Scientist: The target is a DUF2384 domain-containing protein from Pseudomonadota: MAQAQVAHSYAVVSGFVDSLQEPRTPYISPSRLSKALGVKVANLAELTGVHRNTLRNPSSERLQGRMREMIKAISAVAELTGDLQKAIYWYRNEPIADYGHRTAAELVADGEIEAVLAYIRDLENGARG

The starting minibinder is: MKLSKEEKEIIREVIRELEKLLDRLFDFQLYFEDRGDDEAAEFFSSIMIHFSIIKQKLEKLVE

Where do they meet?

Colleague: The binder's first helix lies against target Lys40, Val41, Leu55 and Arg56. Its second helix runs past target Glu22, Tyr27 and Arg32 and along the loop from Asn57 to Ser59. These structures and every outcome come from a prediction model, with no experiment to confirm them. Each step changes the binder and is compared with the template, the best design so far.

Scientist: What happens with leucine in place of Ser52?

Colleague: Predicted binding is greatly reduced. In the second helix, Ser52 fits against target Asn57 and Pro58 and hydrogen-bonds to the side chain and backbone of Ser59. Leucine keeps only the Pro58 contact. Being larger and lacking a hydroxyl, it probably cannot nestle into this loop.

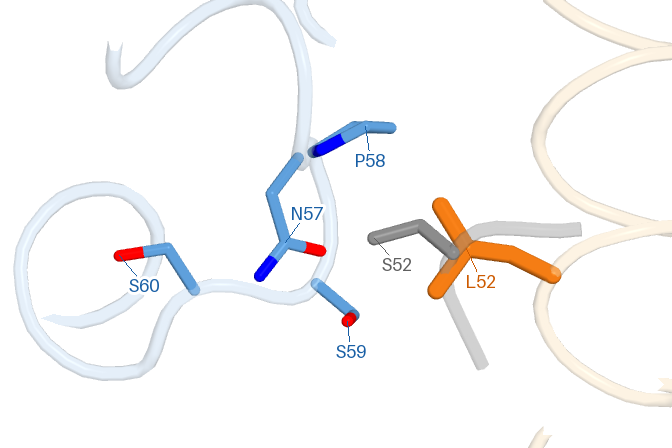
Leucine in place of Ser52 near target Asn57, Pro58 and Ser59, with the old side chain gray, the new one orange and target residues blue. The close-ups each come from a single predicted structure, whose polar contacts are dashed; some don't hold up in repeat predictions, and the text doesn't count them.

Scientist: And arginine in place of Glu33, in the first helix?

Colleague: Computed binding goes down sharply, and the model cannot place the binder reliably. Glu33 rests against target Lys40 and Val41 and hydrogen-bonds to the Val41 backbone. A positive charge beside Lys40 may be repelled, though the uncertain structure cannot confirm that.

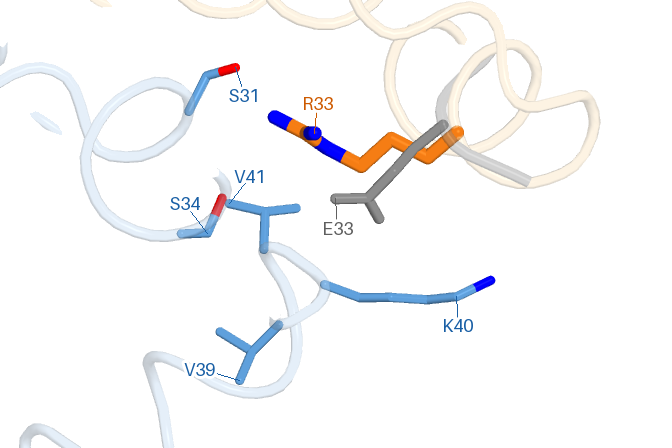
Arginine in place of Glu33, overlaid on the earlier pose, near target Lys40 and Val41.

Scientist: What about phenylalanine in place of Ala41?

Colleague: Predicted binding is improved, and this becomes the template. From the second helix, alanine only grazes target Ser31, whereas the ring reaches Ser31, Lys35 and Val41, apparently covering nonpolar surface that was left open. Binder Ser45 also gains a hydrogen bond to target Ser31, while binder Gln56 loses some contact with Ser59.

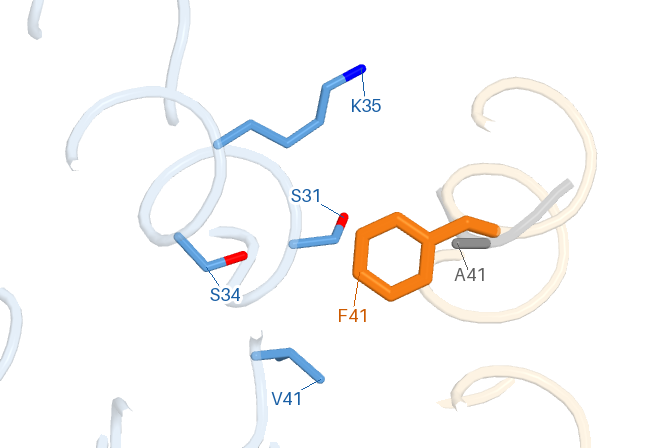
Phenylalanine in place of Ala41, near target Ser31, Lys35 and Val41.

Scientist: Suppose we combine glutamine in place of Glu33, isoleucine in place of Phe41, tryptophan in place of Glu42 and asparagine in place of Gln56.

Colleague: The modelled interface deteriorates badly. Gln33 keeps the backbone hydrogen bond but stops packing against target Val41, Ile41 hardly reaches the target, and Asn56 loses the bond to target Ser59. Trp42 spreads over target Ser31, Arg32 and Lys35, evidently without compensating. No single change can be blamed.

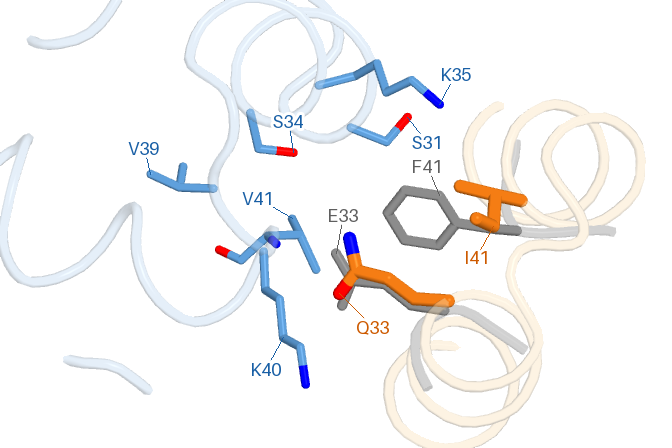
Glutamine in place of Glu33 and isoleucine in place of Phe41, near target Ser31, Lys35, Lys40 and Val41.

Scientist: How does isoleucine in place of Glu33 fare alone?

Colleague: It is computed to be highly unfavorable. Isoleucine cannot supply the side-chain hydrogen bond and only brushes target Val41. Nearby salt bridges also vanish, from binder Asp34 to target Lys40 and from binder Asp38 to target Lys35, suggesting that this whole region loosens.

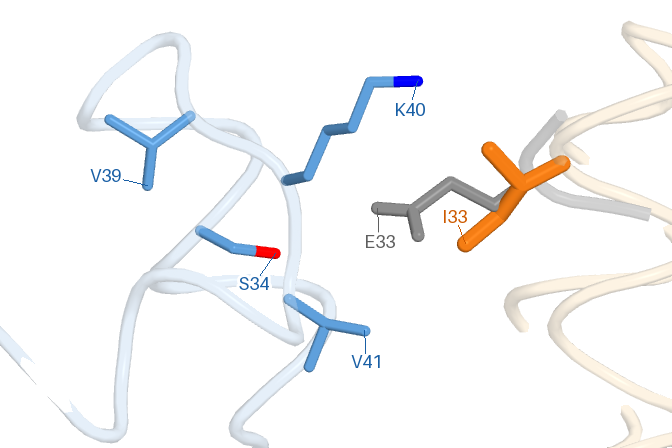
Isoleucine in place of Glu33, near target Lys40 and Val41.

Scientist: Take aspartate in place of Leu22, tyrosine in place of Phe41, alanine in place of Ser45 and histidine in place of Gln56.

Colleague: That design is far less likely to bind, by the model. Tyr41 gains a hydrogen bond to target Ser34 but leaves Lys35. Ala45 and His56 give up the bonds to target Ser31 and Ser59. Position 22 stays marginal, although a charge there might disturb the binder's own packing.

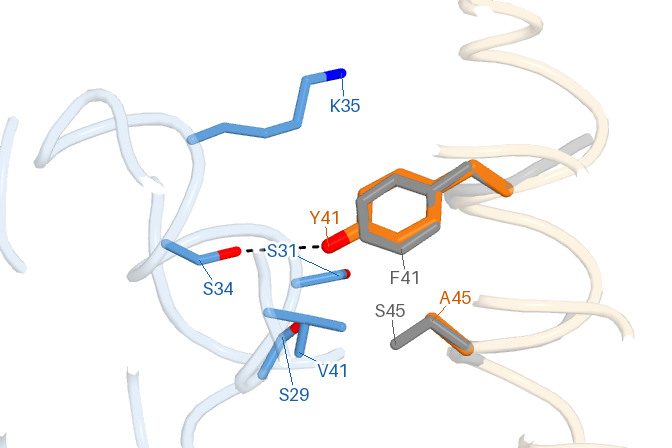
Tyrosine in place of Phe41 and alanine in place of Ser45, near target Ser31, Ser34 and Lys35.

Scientist: What does proline in place of Glu33 do?

Colleague: Computed binding goes down steeply. Proline makes no lasting contact with the target, and it tends to distort helices. Binder Phe41 also comes away from target Lys35, and binder Ser45 from Ser31.

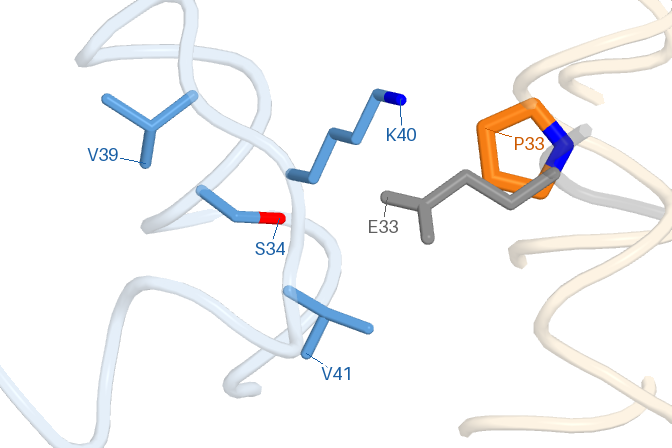
Proline in place of Glu33, near target Lys40 and Val41.

Scientist: And tyrosine in place of Phe26?

Colleague: Predicted binding is essentially unchanged, so the template keeps phenylalanine. From the first helix, either ring lies against target Leu55 and Arg56. The added hydroxyl seems to be tolerated without finding a partner.

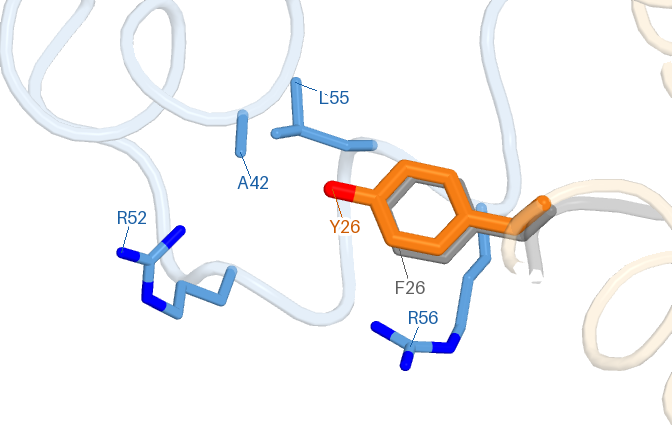
Tyrosine in place of Phe26, near target Leu55 and Arg56.

Scientist: How about methionine in place of Glu33?

Colleague: It is computed to be strongly unfavorable. Methionine preserves the packing against target Lys40 and Val41, but the Val41 backbone bond goes, as does binder Ser45's bond to target Ser31. Filling the space therefore seems insufficient. Arginine, isoleucine, proline and methionine all lack the carboxylate, which can accept a hydrogen bond and complement the neighboring lysine.

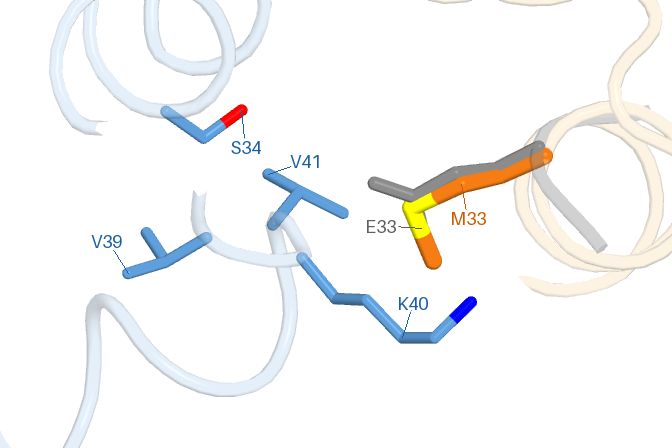
Methionine in place of Glu33, near target Lys40 and Val41.

Scientist: Consider tryptophan in place of Asp38, threonine in place of Phe41, valine in place of Met48 and histidine in place of Ile49.

Colleague: Predicted binding is much reduced. In the second helix, Trp38 trades the salt bridge with target Lys35 for packing, Thr41 loses steady contact, and Val48 no longer reaches target Arg56. His49 shifts from target Ser29 and Pro30 toward Tyr27 and Ser59. Several losses may be adding up.

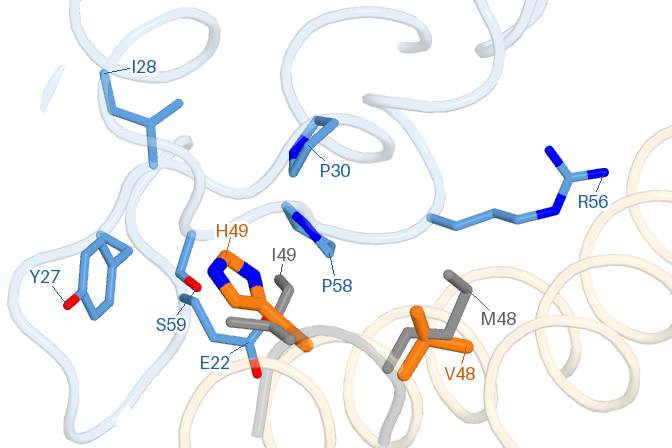
Histidine in place of Ile49 and valine in place of Met48, near target Tyr27, Pro30, Arg56 and Pro58.

Scientist: What of asparagine in place of Phe26, alanine in place of Phe41, tyrosine in place of Ile49 and phenylalanine in place of His50?

Colleague: The modelled interface deteriorates severely. Asn26 and Ala41 scarcely touch the surfaces their rings covered. Tyr49 leaves target Pro30 and Pro58 for Thr25 and Tyr27, and Phe50 leans on target Glu22 where histidine hydrogen-bonded. Reverting to Ala41 is unfavorable by itself in the model, but the other changes may contribute.

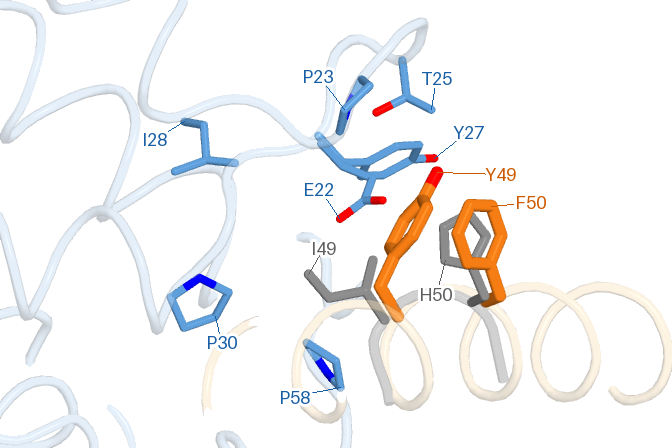
Tyrosine in place of Ile49 and phenylalanine in place of His50, near target Glu22, Thr25 and Tyr27.

Scientist: Now arginine in place of Glu33, serine in place of Asp34, tryptophan in place of His50 and threonine in place of Ser52?

Colleague: Computed binding goes down a long way, with no trustworthy structure to inspect. Arg33 had that effect alone, so we learn little about the rest, although Ser34 necessarily forfeits the salt bridge to target Lys40.

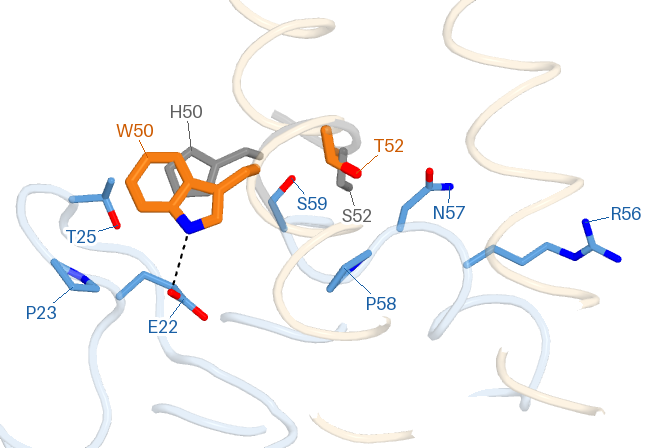
Threonine in place of Ser52 and tryptophan in place of His50, near target Glu22, Pro58 and Ser59.

Scientist: And lysine in place of Phe26, glutamate in place of Asp38, asparagine in place of His50 and glutamine in place of Ile53?

Colleague: By the model, this is much less likely to bind, and its placement is uncertain. Lysine would put a positive charge near target Arg56, and glutamine would replace a nonpolar contact with target Thr25 and Tyr27. Both are only possible explanations.

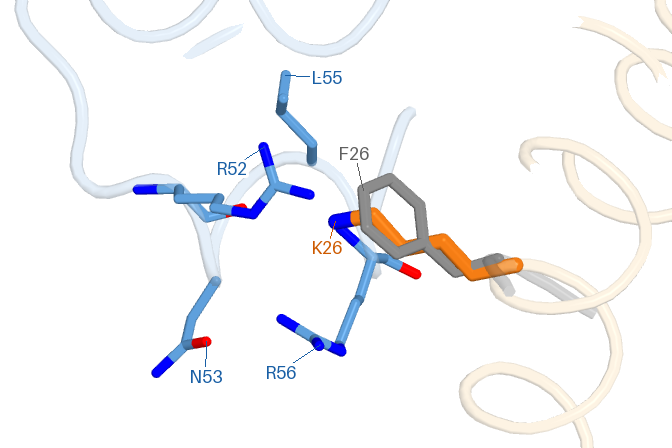
Lysine in place of Phe26, overlaid on the earlier pose, near target Leu55 and Arg56.

Scientist: What comes of histidine in place of Asp38, arginine in place of Ser46, valine in place of Ile53 and methionine in place of Lys55?

Colleague: Predicted binding is reduced. His38 loses the salt bridge to target Lys35, while Arg46 and Met55 lose hydrogen bonds to target Glu22 and Asn57. Despite its opposite charge, the arginine merely rests against Glu22. The shorter Val53 keeps target Tyr27 but misses Thr25.

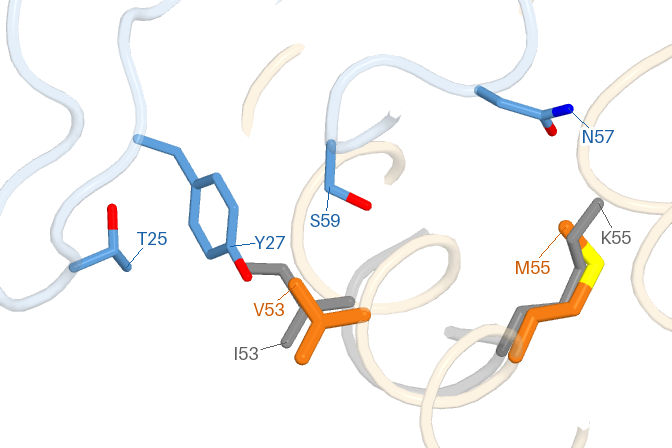
Valine in place of Ile53 and methionine in place of Lys55, near target Thr25, Tyr27 and Asn57.

Scientist: Suppose we have asparagine in place of Asp34, tyrosine in place of Asp38, proline in place of Ser46 and leucine in place of Ile53.

Colleague: The combination is computed to be very unfavorable. The salt bridges to target Lys40 and Lys35 disappear, though Asn34 still hydrogen-bonds to Lys40. Pro46 loses the bond to target Glu22 and may bend the second helix, which would fit the rearranged contacts around it. Leu53 exchanges target Thr25 for Ser59.

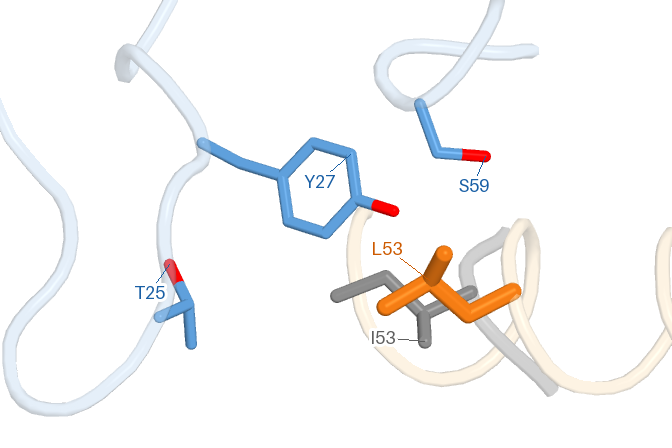
Leucine in place of Ile53, near target Thr25, Tyr27 and Ser59.

Scientist: What about glycine in place of Asp23, valine in place of Ile49, phenylalanine in place of Lys55 and asparagine in place of Gln56?

Colleague: The modelled interface improves, and all these changes enter the template. Phe55 lies against target Asn57 instead of hydrogen-bonding to it, Asn56 bonds to both Asn57 and Ser59, and binder Ile53's backbone gains a bond to Ser59. A closer fit to that loop may outweigh the losses: Gly23 drops the salt bridge to target Arg56, and Val49 keeps only target Glu22 and Pro58. The credit cannot be divided, and Asn56 also appeared in an unfavorable combination.

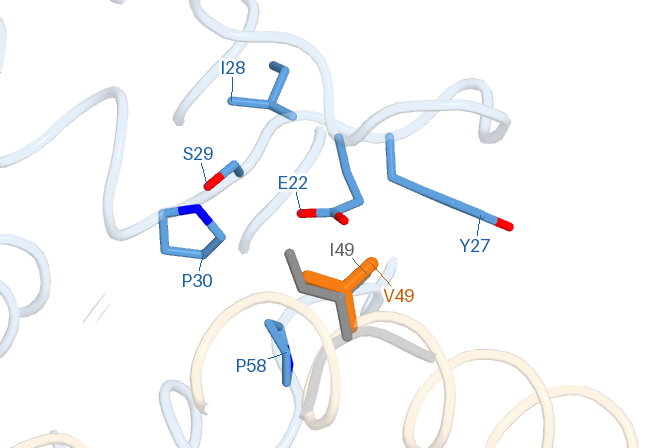
Valine in place of Ile49, near target Glu22, Pro30 and Pro58.

Scientist: How does that template respond to isoleucine in place of Leu22, lysine in place of Gln29, tyrosine in place of Phe41 and serine in place of Lys60?

Colleague: Computed binding goes down heavily. Tyr41 again bonds to target Ser34, this time leaving both Lys35 and Val41, so its hydroxyl may draw the ring off that patch. Lys29 gains contact with target Val41, and positions 22 and 60 remain peripheral. Tyrosine is a suspect, but it never appears alone at position 41.

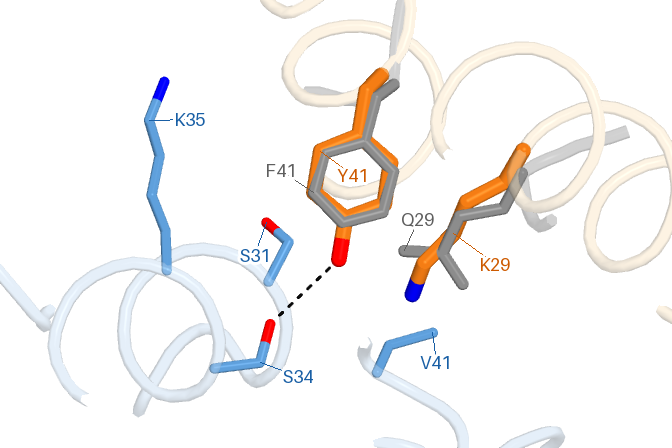
Tyrosine in place of Phe41 and lysine in place of Gln29, near target Ser34, Lys35 and Val41.

Scientist: And isoleucine in place of Phe26, tryptophan in place of Phe41, asparagine in place of His50 and glycine in place of Ser52?

Colleague: Predicted binding is drastically reduced, and no dependable pose emerges. The ring against target Leu55 and the hydroxyl beside target Ser59 are both removed, and tryptophan might crowd its patch. Which matters most is unresolved.

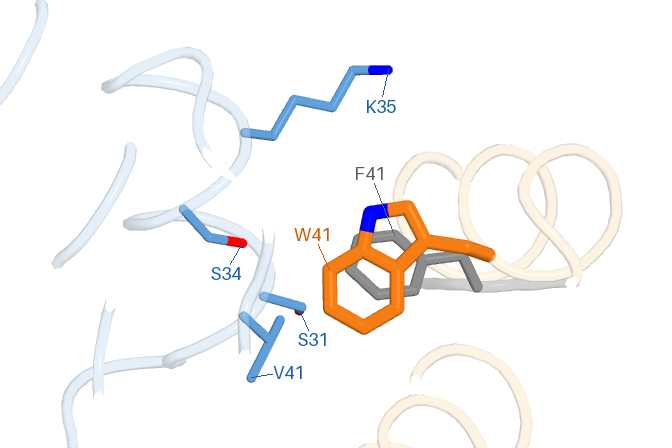
Tryptophan in place of Phe41, near target Ser31, Lys35 and Val41.

Scientist: What happens with valine in place of Leu30, valine in place of Glu33, serine in place of Asp34 and leucine in place of Glu42?

Colleague: The design is far less likely to bind, by the model, which cannot settle on a placement. It sheds the acids facing target Lys40 and Lys35, and shortens a residue that skimmed target Val41. Losing Glu33 could suffice, judging by the single changes there.

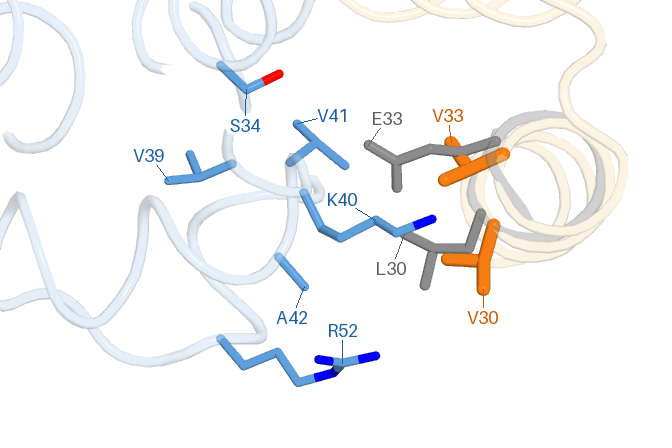
Valine in place of Glu33 and of Leu30, overlaid on the earlier pose, near target Lys40, Val41 and Arg52.

Scientist: Which design is best overall?

Colleague: The one carrying Gly23, Phe41, Val49, Phe55 and Asn56. Its predicted binding is greatly improved over the start, and the model is confident in its interface. Its sequence is: MKLSKEEKEIIREVIRELEKLLGRLFDFQLYFEDRGDDEAFEFFSSIMVHFSIIFNKLEKLVE

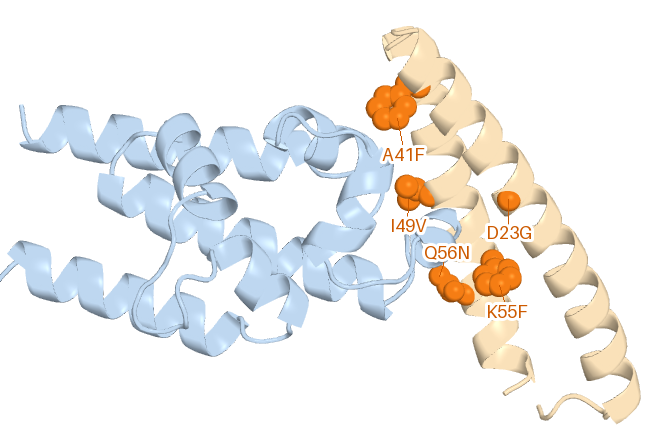
The final complex, with the target pale blue, the binder pale orange and side chains that differ from the start as orange spheres.

Scientist: So what does this target want from a binder?

Colleague: Single changes give the clearest guidance. The predictions favor glutamate at binder position 33, bonding to the target's Val41 backbone, phenylalanine at 41, covering target Ser31, Lys35 and Val41, and a small hydrogen-bonding serine at 52, beside target Ser59. At 26, phenylalanine and tyrosine do about equally well against target Leu55 and Arg56.

Less certainly, they favor acids facing target Lys35 and Lys40, serines at 45 and 46 for target Ser31 and Glu22, and nonpolar side chains at 48, 49 and 53 against target Pro58 and Tyr27. Val49, Phe55 and Asn56 are supported only as a group, together with Gly23.

They argue against positive or nonpolar residues at 33, leucine at 52 and giving up the phenylalanine at 41, and suggest caution with proline in the helices or with trading polar bonds for mere bulk.